Recognition of an immunity repressor by an antibody Fv

The starting design was an antibody Fv posed against a largely helical surface of its target, an immunity repressor. Every structure here, and every gain, loss or absence of effect, was estimated by computation rather than measured.

Target sequence: MDDYGKRFGDAVAAELRAQRARKRITFDALAAQTGLAKTTVLNYLNGHRDIPMPAFFDLCRALDVSPRAIFLAAQDAIEDQ

Starting design: VH: EVQLQQSGPELVKPGASVKMSCKASGYSITQRRLHWVKQKPGQGLEWIGYIKSDKGEIKYNEKFKGKATLTSDKSSSTAYMELSSLTSEDSAVYYCARNASPSYWGQGTLVTVSA VL: DIVMTQSPATLSVTPGDRVSLSCRASQSANQRLHWYRQKSHESPRLLIKYVALLNSGIPSRFSGSGSGSDFTLSINSVEPEDVGVYYCQNRENNLRTFGSGTKLEIK

Predicted structure:
């Protein structure tokens, strides 16, 4: 019950991670484009650290993906569980 | 590797019933919704419904209520669809499929209803 | 409830062409719009999810766009392997509605 937000955040991270791989954007490039440290990007995308909303939108812009599409995909993934 | 293996083709008479299977490997059918889709020869795709086997959640397209019955066997990780009161309109390939990402589809089961 | 209309019904192209396939929903599809390709004698394969997100293993020559009730699948340089029937799908309100399909063929 109180883990819904954690499950949703993990699904968001998983989808961002998948889209990075599909678009063949390196972690170094993603860090440079967002202004985040590479270790911070890795921790966000691997689910080791929750993604703050500003970082989420910056990551989506750097990956050229719709934030709304990422949220819908994450929501459907956890609801299918 | 996730795979969905469907049962072989069926030649059946009008008015009969047919039951086909979809065996999941690489995961358990209790973990995700499994969908069924109809495709008549040379035509498009029609969604029939889904089953989520962990709690027996089933949803049907209203068009297929009374025609299709979805069941499963958790221990064999196998889903089943039974079609009743067969007519020529039921002649089609029937697919089982798991969710949108990544998309896993069975190879299809051809049902031919012939007098 | 929602009717998904695809156009054109058939599209004949030359390899290397840029093509666009249209999908129109009778009501807003609320960004739950997906695209599949079905090659002859094969199961459908998911290409694009949620309007524009590439599915696993799909080449970047495929892209999706649109909003509301009007959606487009684009192939920026058609290859011979792209022959098949393309279906859009809406997943709104726990229903799965497929479009009528667009057959893509090589001249």
């Amino acid at each position: 019950m109180d883990d819904y937000g954690k499950r949703f955040g993990d699904a968001v991270a998983a989808e961002l991670r998948a889209q990075r791989a599909r678009k063949r954007i390196t972690f170094d490039a993603l860090a440079a484009q967002t202004g985040l440290a590479k270790t911070t990007v890795l921790n966000y995308l691997n689910g080791h650290r929750d993604i703050p909303m500003p970082a989420f939108f910056d990551l989506c812009r750097a990956l050229d993906v719709s934030p709304r599409a990422i949220f819908l995909a994450a929501q459907d993934a956890i609801e299918d569980q | 590797e996730v795979q969905l293996q469907q049962s072989g083709p069926e030649l059946v008479k009008p008015g009969a019933s047919v039951k086909m299977s979809c065996k999941a490997s690489g995961y358990s059918i209790t973990q995700r919704r499994l969908h069924w889709v109809k495709q008549k020869p040379g035509q498009g795709l029609e969604w029939i419904g889904y089953i989520k086997s962990d709690k027996g959640e089933i949803k049907y397209n209203e068009k297929f209520k009374g025609k299709a019955t979805l069941t499963s066997d958790k221990s064999s990780s196998t889903a089943y669809m039974e079609l009743s009161s067969l007519t020529s309109e039921d002649s089609a390939v029937y697919y089982c499929a798991r969710n949108a990402s990544p998309s896993y589809w069975g190879q299809g089961t051809l049902v031919t209803v012939s007098a | 409830d929602i009717v998904m209309t695809q156009s054109p019904a058939t599209l004949s192209v030359t390899p290397g062409d840029r093509v666009s396939l249209s999908c129109r929903a009778s009501q807003s599809a609320n960004q739950r719009l997906h695209w599949y390709r079905q090659k002859s004698h094969e199961s459908p394969r998911l290409l694009i999810k949620y309007v524009a997100l590439l599915n696993s293993g799909i080449p970047s020559r495929f892209s999706g766009s649109g909003s509301g009730s009007d959606f487009t699948l684009s192939i920026n340089s058609v290859e011979p392997e792209d022959v098949g029937v393309y279906y859009c799908q809406n997943r709104e309100n726990n229903l799965r509605t497929f479009g009528s399909g667009t057959k893509l063929e090589i001249k």

Residues are numbered sequentially along each chain. Light-chain Tyr50 and Leu53, both in CDR-L2, covered a nonpolar patch formed by target Val65, Ala69, Ile70, Leu72 and Ala73, while light-chain Gln31 lay against target Arg68 and Leu72. Salt bridges joined light-chain Lys49 to target Glu15, light-chain Arg32 to target Asp76, and heavy-chain Arg32 and Arg33 to target Asp80.

Candidate 1. Once glutamine in place of heavy-chain Asn99 and aspartate in place of light-chain Ser56 were introduced, predicted binding became neither tighter nor weaker. Position 99, in CDR-H3, made no lasting contact with either side chain. The aspartate, despite its complementary charge, only grazed target Arg22, as the serine had. Heavy-chain Arg32 lost its salt bridge to target Asp80, and the starting design remained the running best.

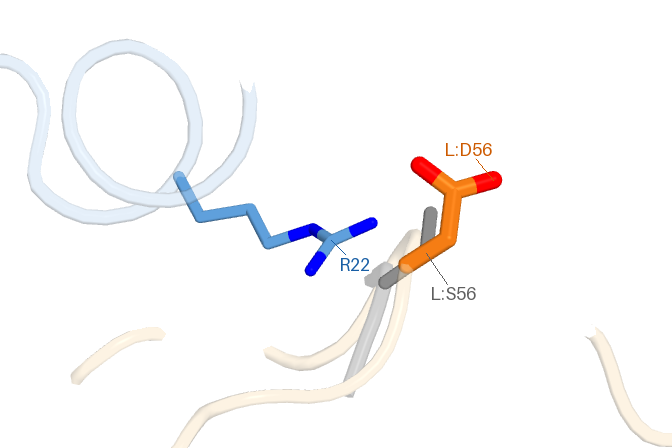
Aspartate in place of light-chain Ser56 near target Arg22, with the old side chain gray, the new one orange and target residues blue. Dashes in these pictures mark polar contacts in a single prediction; the text goes by what most predictions agree on, which may be fewer bonds.

Candidate 2. Histidine in place of light-chain Leu53, with isoleucine in place of light-chain Ser56, likely disfavored complex formation in the model. Histidine kept the contacts with target Gln19 and Val65 but gave up Ala69 and Ile70, and the isoleucine found no steady partner. Light-chain Tyr50 stopped packing against target Asp76, and light-chain Leu54 lost its backbone hydrogen bond to target Gln19. A flat, polar ring may have suited the nonpolar patch poorly, although neither edit was tested alone.

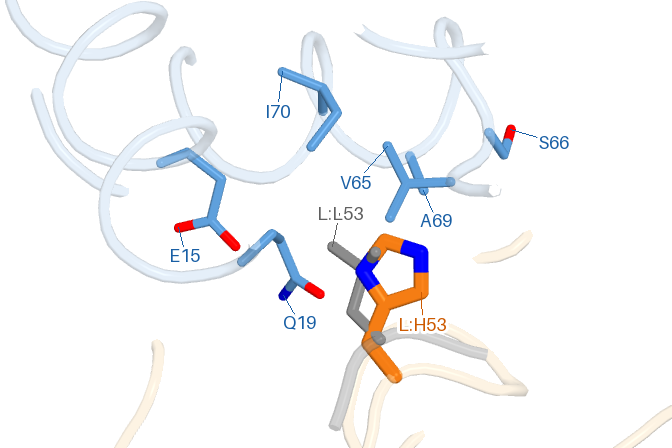
Histidine in place of light-chain Leu53, with target Gln19, Val65, Ala69 and Ile70.

Candidate 3. With tryptophan in place of light-chain Tyr50, the Fv was predicted to bind worse. The larger ring still covered target Ala69, Leu72, Ala73 and Asp76, but the hydrogen bond to Asp76 disappeared. Light-chain Arg32 also lost its links to target Gln75 and Asp76. Depriving that carboxylate of two polar partners probably accounted for the cost.

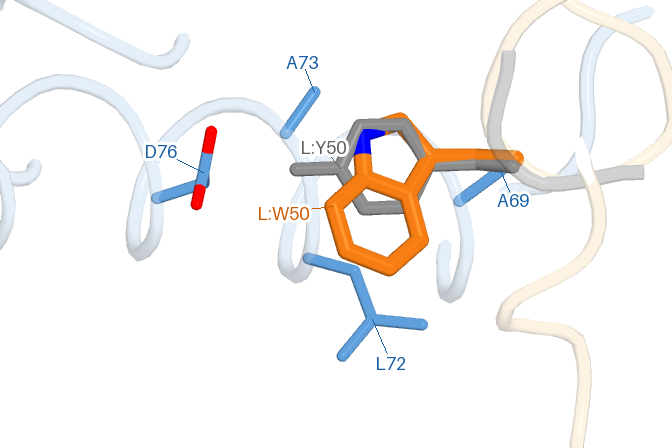
Tryptophan in place of light-chain Tyr50, with target Ala69, Leu72, Ala73 and Asp76.

Candidate 4. Once phenylalanine was introduced in place of light-chain Tyr50, computed binding stayed about the same. It too preserved the packing while target Asp76 lost its hydrogen bond and its bridge to light-chain Arg32. This time, however, light-chain Arg91 supplied a new salt bridge. The hydroxyl thus seemed dispensable when the carboxylate found another partner. The running best retained tyrosine.

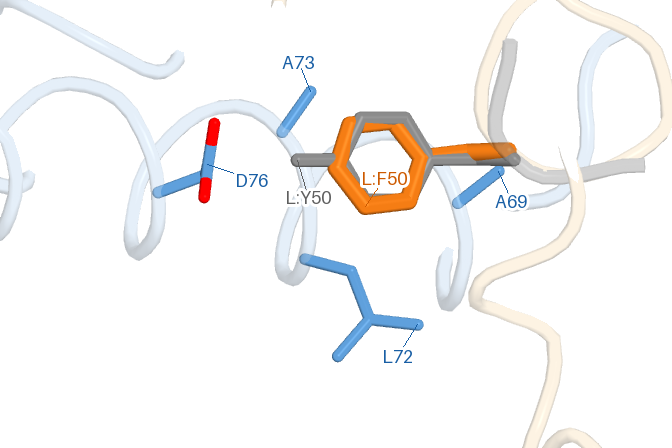
Phenylalanine in place of light-chain Tyr50, with target Ala69, Leu72, Ala73 and Asp76.

Candidate 5. Arginine in place of heavy-chain Lys52, with aspartate in place of light-chain Ala52, was predicted to favor complex formation. Where alanine had made no steady contact, aspartate rested against target Val65 and Ser66 and hydrogen-bonded to the serine's backbone and side chain. In CDR-H2, arginine exchanged the lysine's hydrogen bond to the target Gln81 backbone for a salt bridge with Asp80, while heavy-chain Arg32 and Arg33 each surrendered a polar link to that residue. Either edit could have supplied the gain, and both were carried forward.

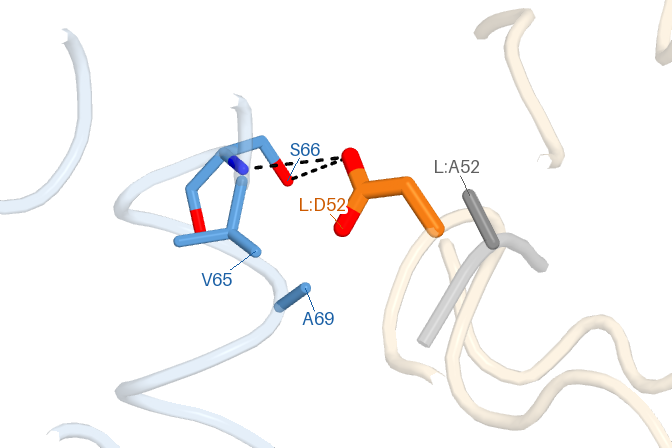
Aspartate in place of light-chain Ala52, with target Val65, Ser66 and Ala69.

Candidate 6. With serine in place of light-chain Leu53, the Fv was expected to bind far worse than the running best. Leucine had nestled among target Glu15, Gln19, Val65, Ala69 and Ile70. The serine variant could not be placed reliably, so its contacts were unknown. A small, polar side chain presumably failed to replace a central hydrophobic anchor.

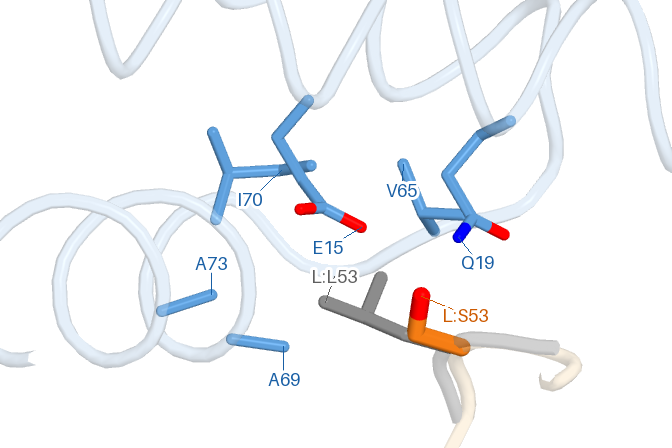
Serine in place of light-chain Leu53, laid onto the earlier pose beside target Glu15, Gln19, Val65, Ala69 and Ile70.

Candidate 7. Once tyrosine was introduced in place of light-chain Gln31, the Fv became a tighter binder in the model. This CDR-L1 position kept its contacts with target Arg68 and Leu72 and added Ser66 and Ala69. The broad, rigid ring probably covered the helix surface better than a flexible amide. Tyrosine joined the running best.

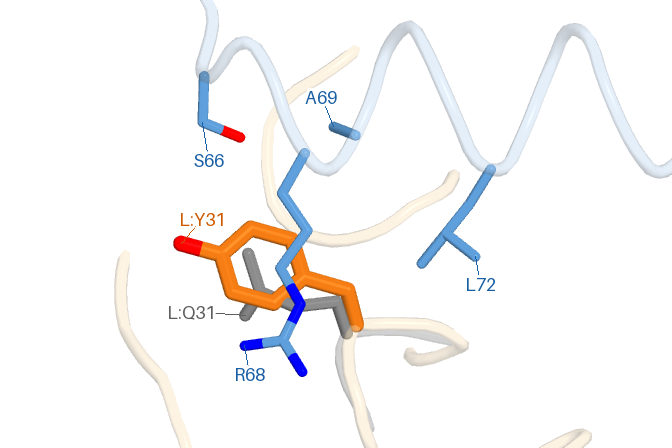
Tyrosine in place of light-chain Gln31, with target Ser66, Arg68, Ala69 and Leu72.

Candidate 8. Lysine in place of heavy-chain Asp54, with aspartate in place of light-chain Asn55, likely favored complex formation, as computed. The lysine came into faint contact with target Gln81, and the new aspartate only brushed target Arg22, like the asparagine before it. Heavy-chain Arg33 gained packing, a backbone hydrogen bond and a salt bridge with target Asp80, although light-chain Tyr31 withdrew from target Ser66 and Ala69. The edits' own contacts explained little, but their charges may have complemented the target's acidic end and Arg22 from a distance. Both were kept.

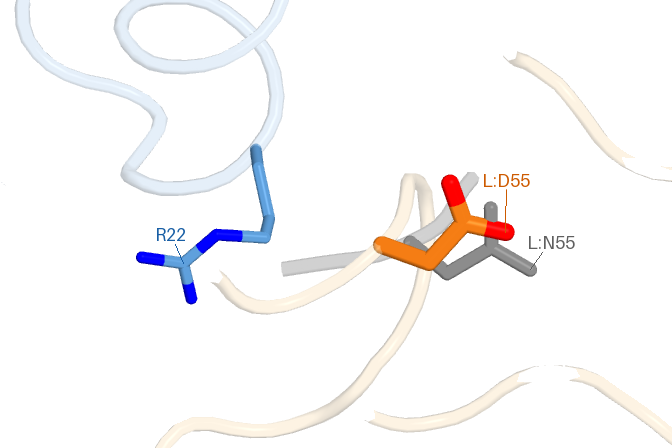
Aspartate in place of light-chain Asn55, with target Arg22.

Candidate 9. With isoleucine in place of heavy-chain Arg32 and phenylalanine in place of light-chain Leu54, the modelled Fv plausibly bound worse. Isoleucine still lay against target Asp80, and phenylalanine added packing with target Lys23 and a backbone hydrogen bond to Arg22. Despite further gains elsewhere, light-chain Tyr50 and Asp52 lost the polar links they had by then formed with target Arg68, and heavy-chain Arg33 lost its backbone bond to Asp80. Those losses, or the removal of a positive charge, may have outweighed the added contacts.

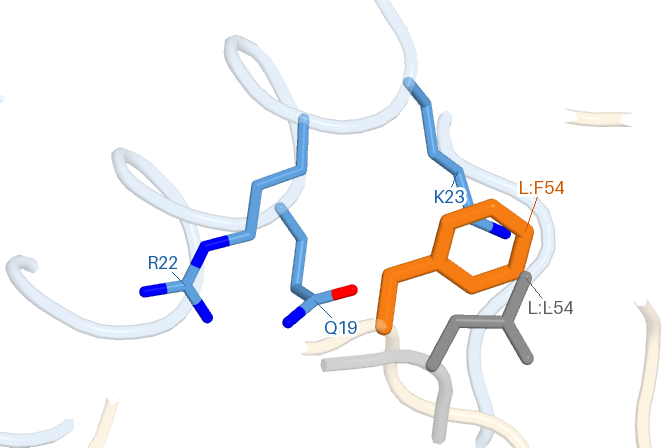
Phenylalanine in place of light-chain Leu54, with target Gln19, Arg22 and Lys23.

Candidate 10. Once phenylalanine in place of heavy-chain Asn99 and proline in place of heavy-chain Ser101 were introduced, predicted binding became far weaker. Neither CDR-H3 position engaged the target firmly before or after, yet the pose shifted. Some new contacts formed, but light-chain Tyr31, Arg32 and Lys49 lost their links to target Arg68, Gln75 and Glu15, respectively. Added bulk or a constrained backbone may have reshaped the loop and disturbed the interface indirectly.

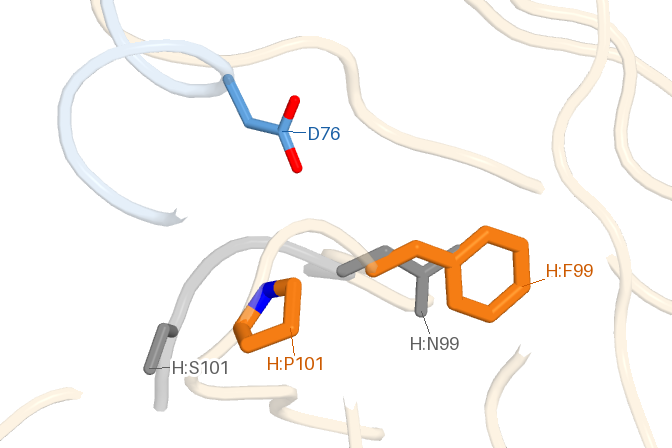
Proline and phenylalanine in place of heavy-chain Ser101 and Asn99, with target Asp76 and the old binder laid onto the new pose.

Candidate 11. Phenylalanine in place of heavy-chain Arg52, with glutamate in place of light-chain Tyr31, was computed to disfavor complex formation. The arginine had hydrogen-bonded to the backbone of target Glu79, Asp80 and Gln81, whereas phenylalanine merely leaned on Asp80. Glutamate kept the contact with target Arg68 and added a salt bridge, and heavy-chain Lys55 picked up bonds to the target backbone. These gains were apparently insufficient, but the pairing obscured each edit's share.

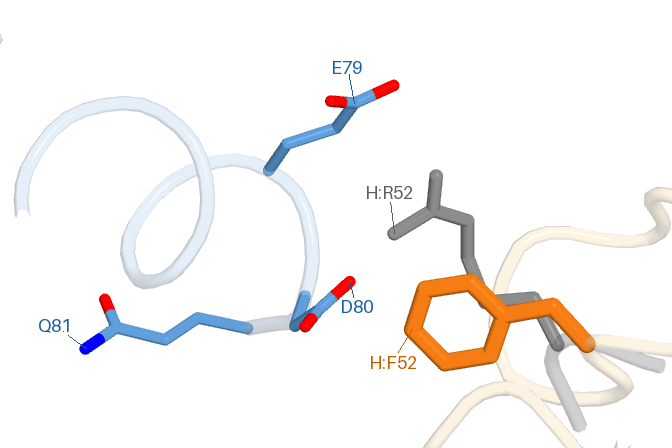
Phenylalanine in place of heavy-chain Arg52, with target Glu79, Asp80 and Gln81.

Candidate 12. With aspartate in place of light-chain Tyr31, the Fv was predicted to bind far worse. Aspartate still touched target Arg68 and even formed a salt bridge with it, while light-chain Lys49 came near the like charge of target Arg22. The contacts hardly explained so large a loss. Perhaps the ion pair could not repay the removal of the ring and the cost of stripping water from a carboxylate.

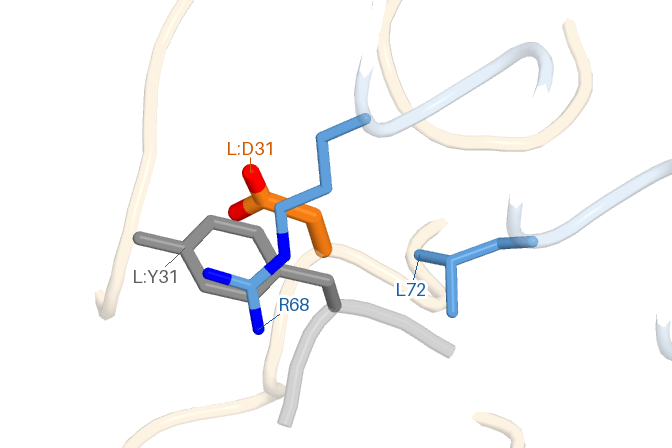
Aspartate in place of light-chain Tyr31, with target Arg68 and Leu72.

Candidate 13. Once phenylalanine alone was introduced in place of heavy-chain Arg52, the Fv became a weaker binder in the model. Hydrogen bonds to the backbone of target Glu79, Asp80 and Gln81 again gave way to simple packing against Asp80, with heavy-chain Lys55 reaching only Glu79. This isolated the arginine's contribution and suggested that the target's acidic end preferred a positively charged hydrogen-bond donor.

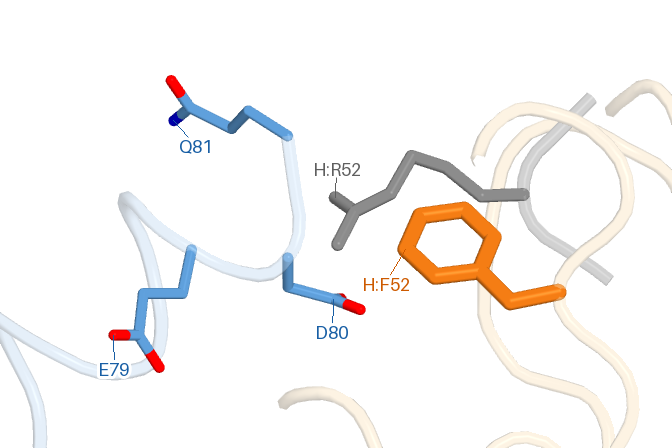
Phenylalanine in place of heavy-chain Arg52, beside target Glu79, Asp80 and Gln81.

Candidate 14. Lysine in place of heavy-chain Arg32, with glycine in place of light-chain Tyr31, was expected to disfavor complex formation strongly. Lysine conserved the charge but scarcely reached target Asp80, and glycine only skimmed target Arg68 and Leu72. Light-chain Tyr50 and Asp52 also lost their polar links to Arg68. The ring may have held that target arginine in position, although the same links had failed in candidate 9, which also replaced heavy-chain Arg32.

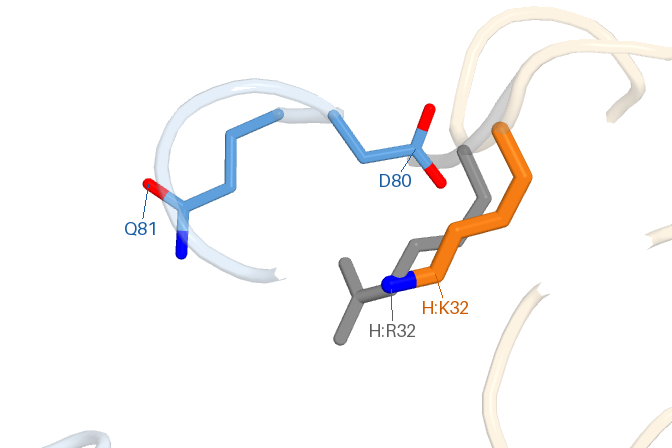
Lysine in place of heavy-chain Arg32, with target Asp80 and Gln81.

Candidate 15. With lysine in place of heavy-chain Gln31, the modelled Fv plausibly bound about the same. Both side chains made only glancing contact with target Asp80 and Gln81, so the added charge in CDR-H1 was probably too peripheral to matter. The running best kept glutamine.

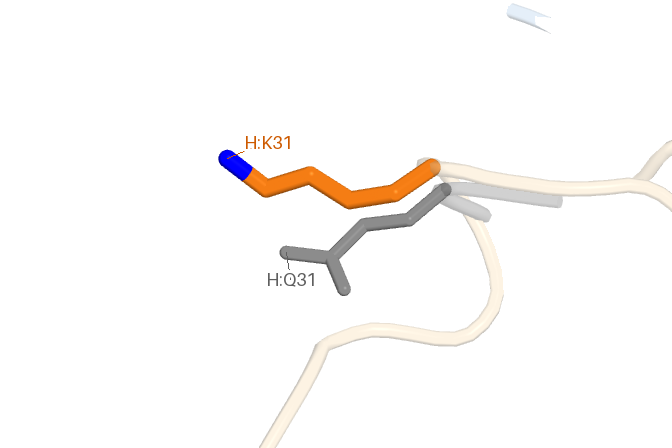
Lysine in place of heavy-chain Gln31, with no target residue near enough to be drawn.

Candidate 16. Once arginine in place of light-chain Tyr31 and histidine in place of light-chain Arg32 were introduced, computed binding became far weaker. The new arginine hydrogen-bonded to target Ser66 but lay against the like-charged Arg68. Histidine rested on target Leu72, abandoning the hydrogen bond to Gln75 and the salt bridge to Asp76. Heavy-chain Arg52 also lost bonds to the target's end. Poorer charge matching at either edited position could have contributed.

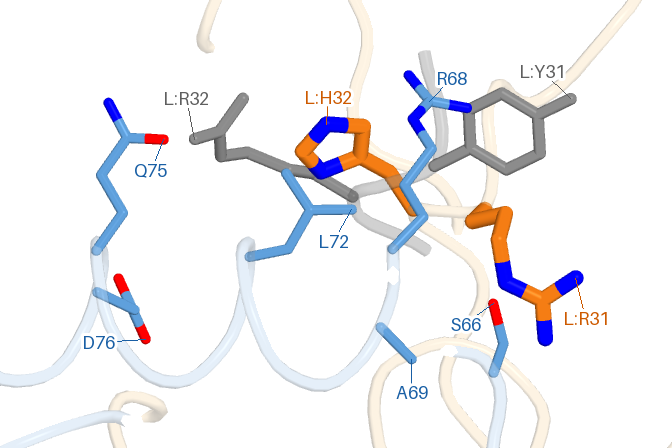
Arginine and histidine in place of light-chain Tyr31 and Arg32, with target Ser66, Arg68, Leu72, Gln75 and Asp76.

The best design overall was candidate 8, predicted to bind far better than the start, with a confidently modelled interface. It carried heavy-chain Arg52 and Lys54 together with light-chain Tyr31, Asp52 and Asp55.

Final design: VH: EVQLQQSGPELVKPGASVKMSCKASGYSITQRRLHWVKQKPGQGLEWIGYIRSKKGEIKYNEKFKGKATLTSDKSSSTAYMELSSLTSEDSAVYYCARNASPSYWGQGTLVTVSA VL: DIVMTQSPATLSVTPGDRVSLSCRASQSANYRLHWYRQKSHESPRLLIKYVDLLDSGIPSRFSGSGSGSDFTLSINSVEPEDVGVYYCQNRENNLRTFGSGTKLEIK

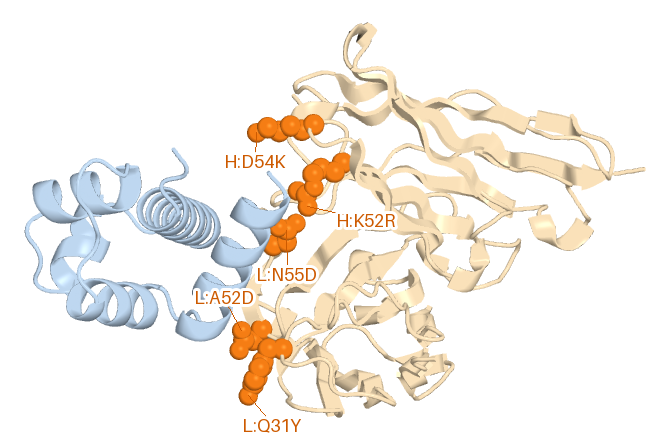
The whole final complex, with the target pale blue, the binder pale orange and side chains that differ from the start as orange spheres.

The predictions favored a nonpolar center with matched charges around it. At the center, they preferred leucine at light-chain 53 against target Val65, Ala69 and Ile70, tyrosine or phenylalanine at light-chain 50, and tyrosine at light-chain 31 against target Arg68. Around it, they favored basic partners for the target's acids: heavy-chain Arg32, Arg33 and Arg52 near Asp80, light-chain Arg32 at Asp76, and light-chain Lys49 at Glu15. Of these, only heavy-chain Arg52 was tested alone. Light-chain Asp52, facing target Ser66 and Arg68, was favored as part of a paired edit, as were heavy-chain Lys54 and light-chain Asp55.

The predictions argued against a small or polar residue at light-chain 53, tryptophan at light-chain 50, phenylalanine at heavy-chain 52, and phenylalanine combined with proline in CDR-H3. They also disfavored every design that gave up the ring at light-chain 31, even when a salt bridge formed in exchange.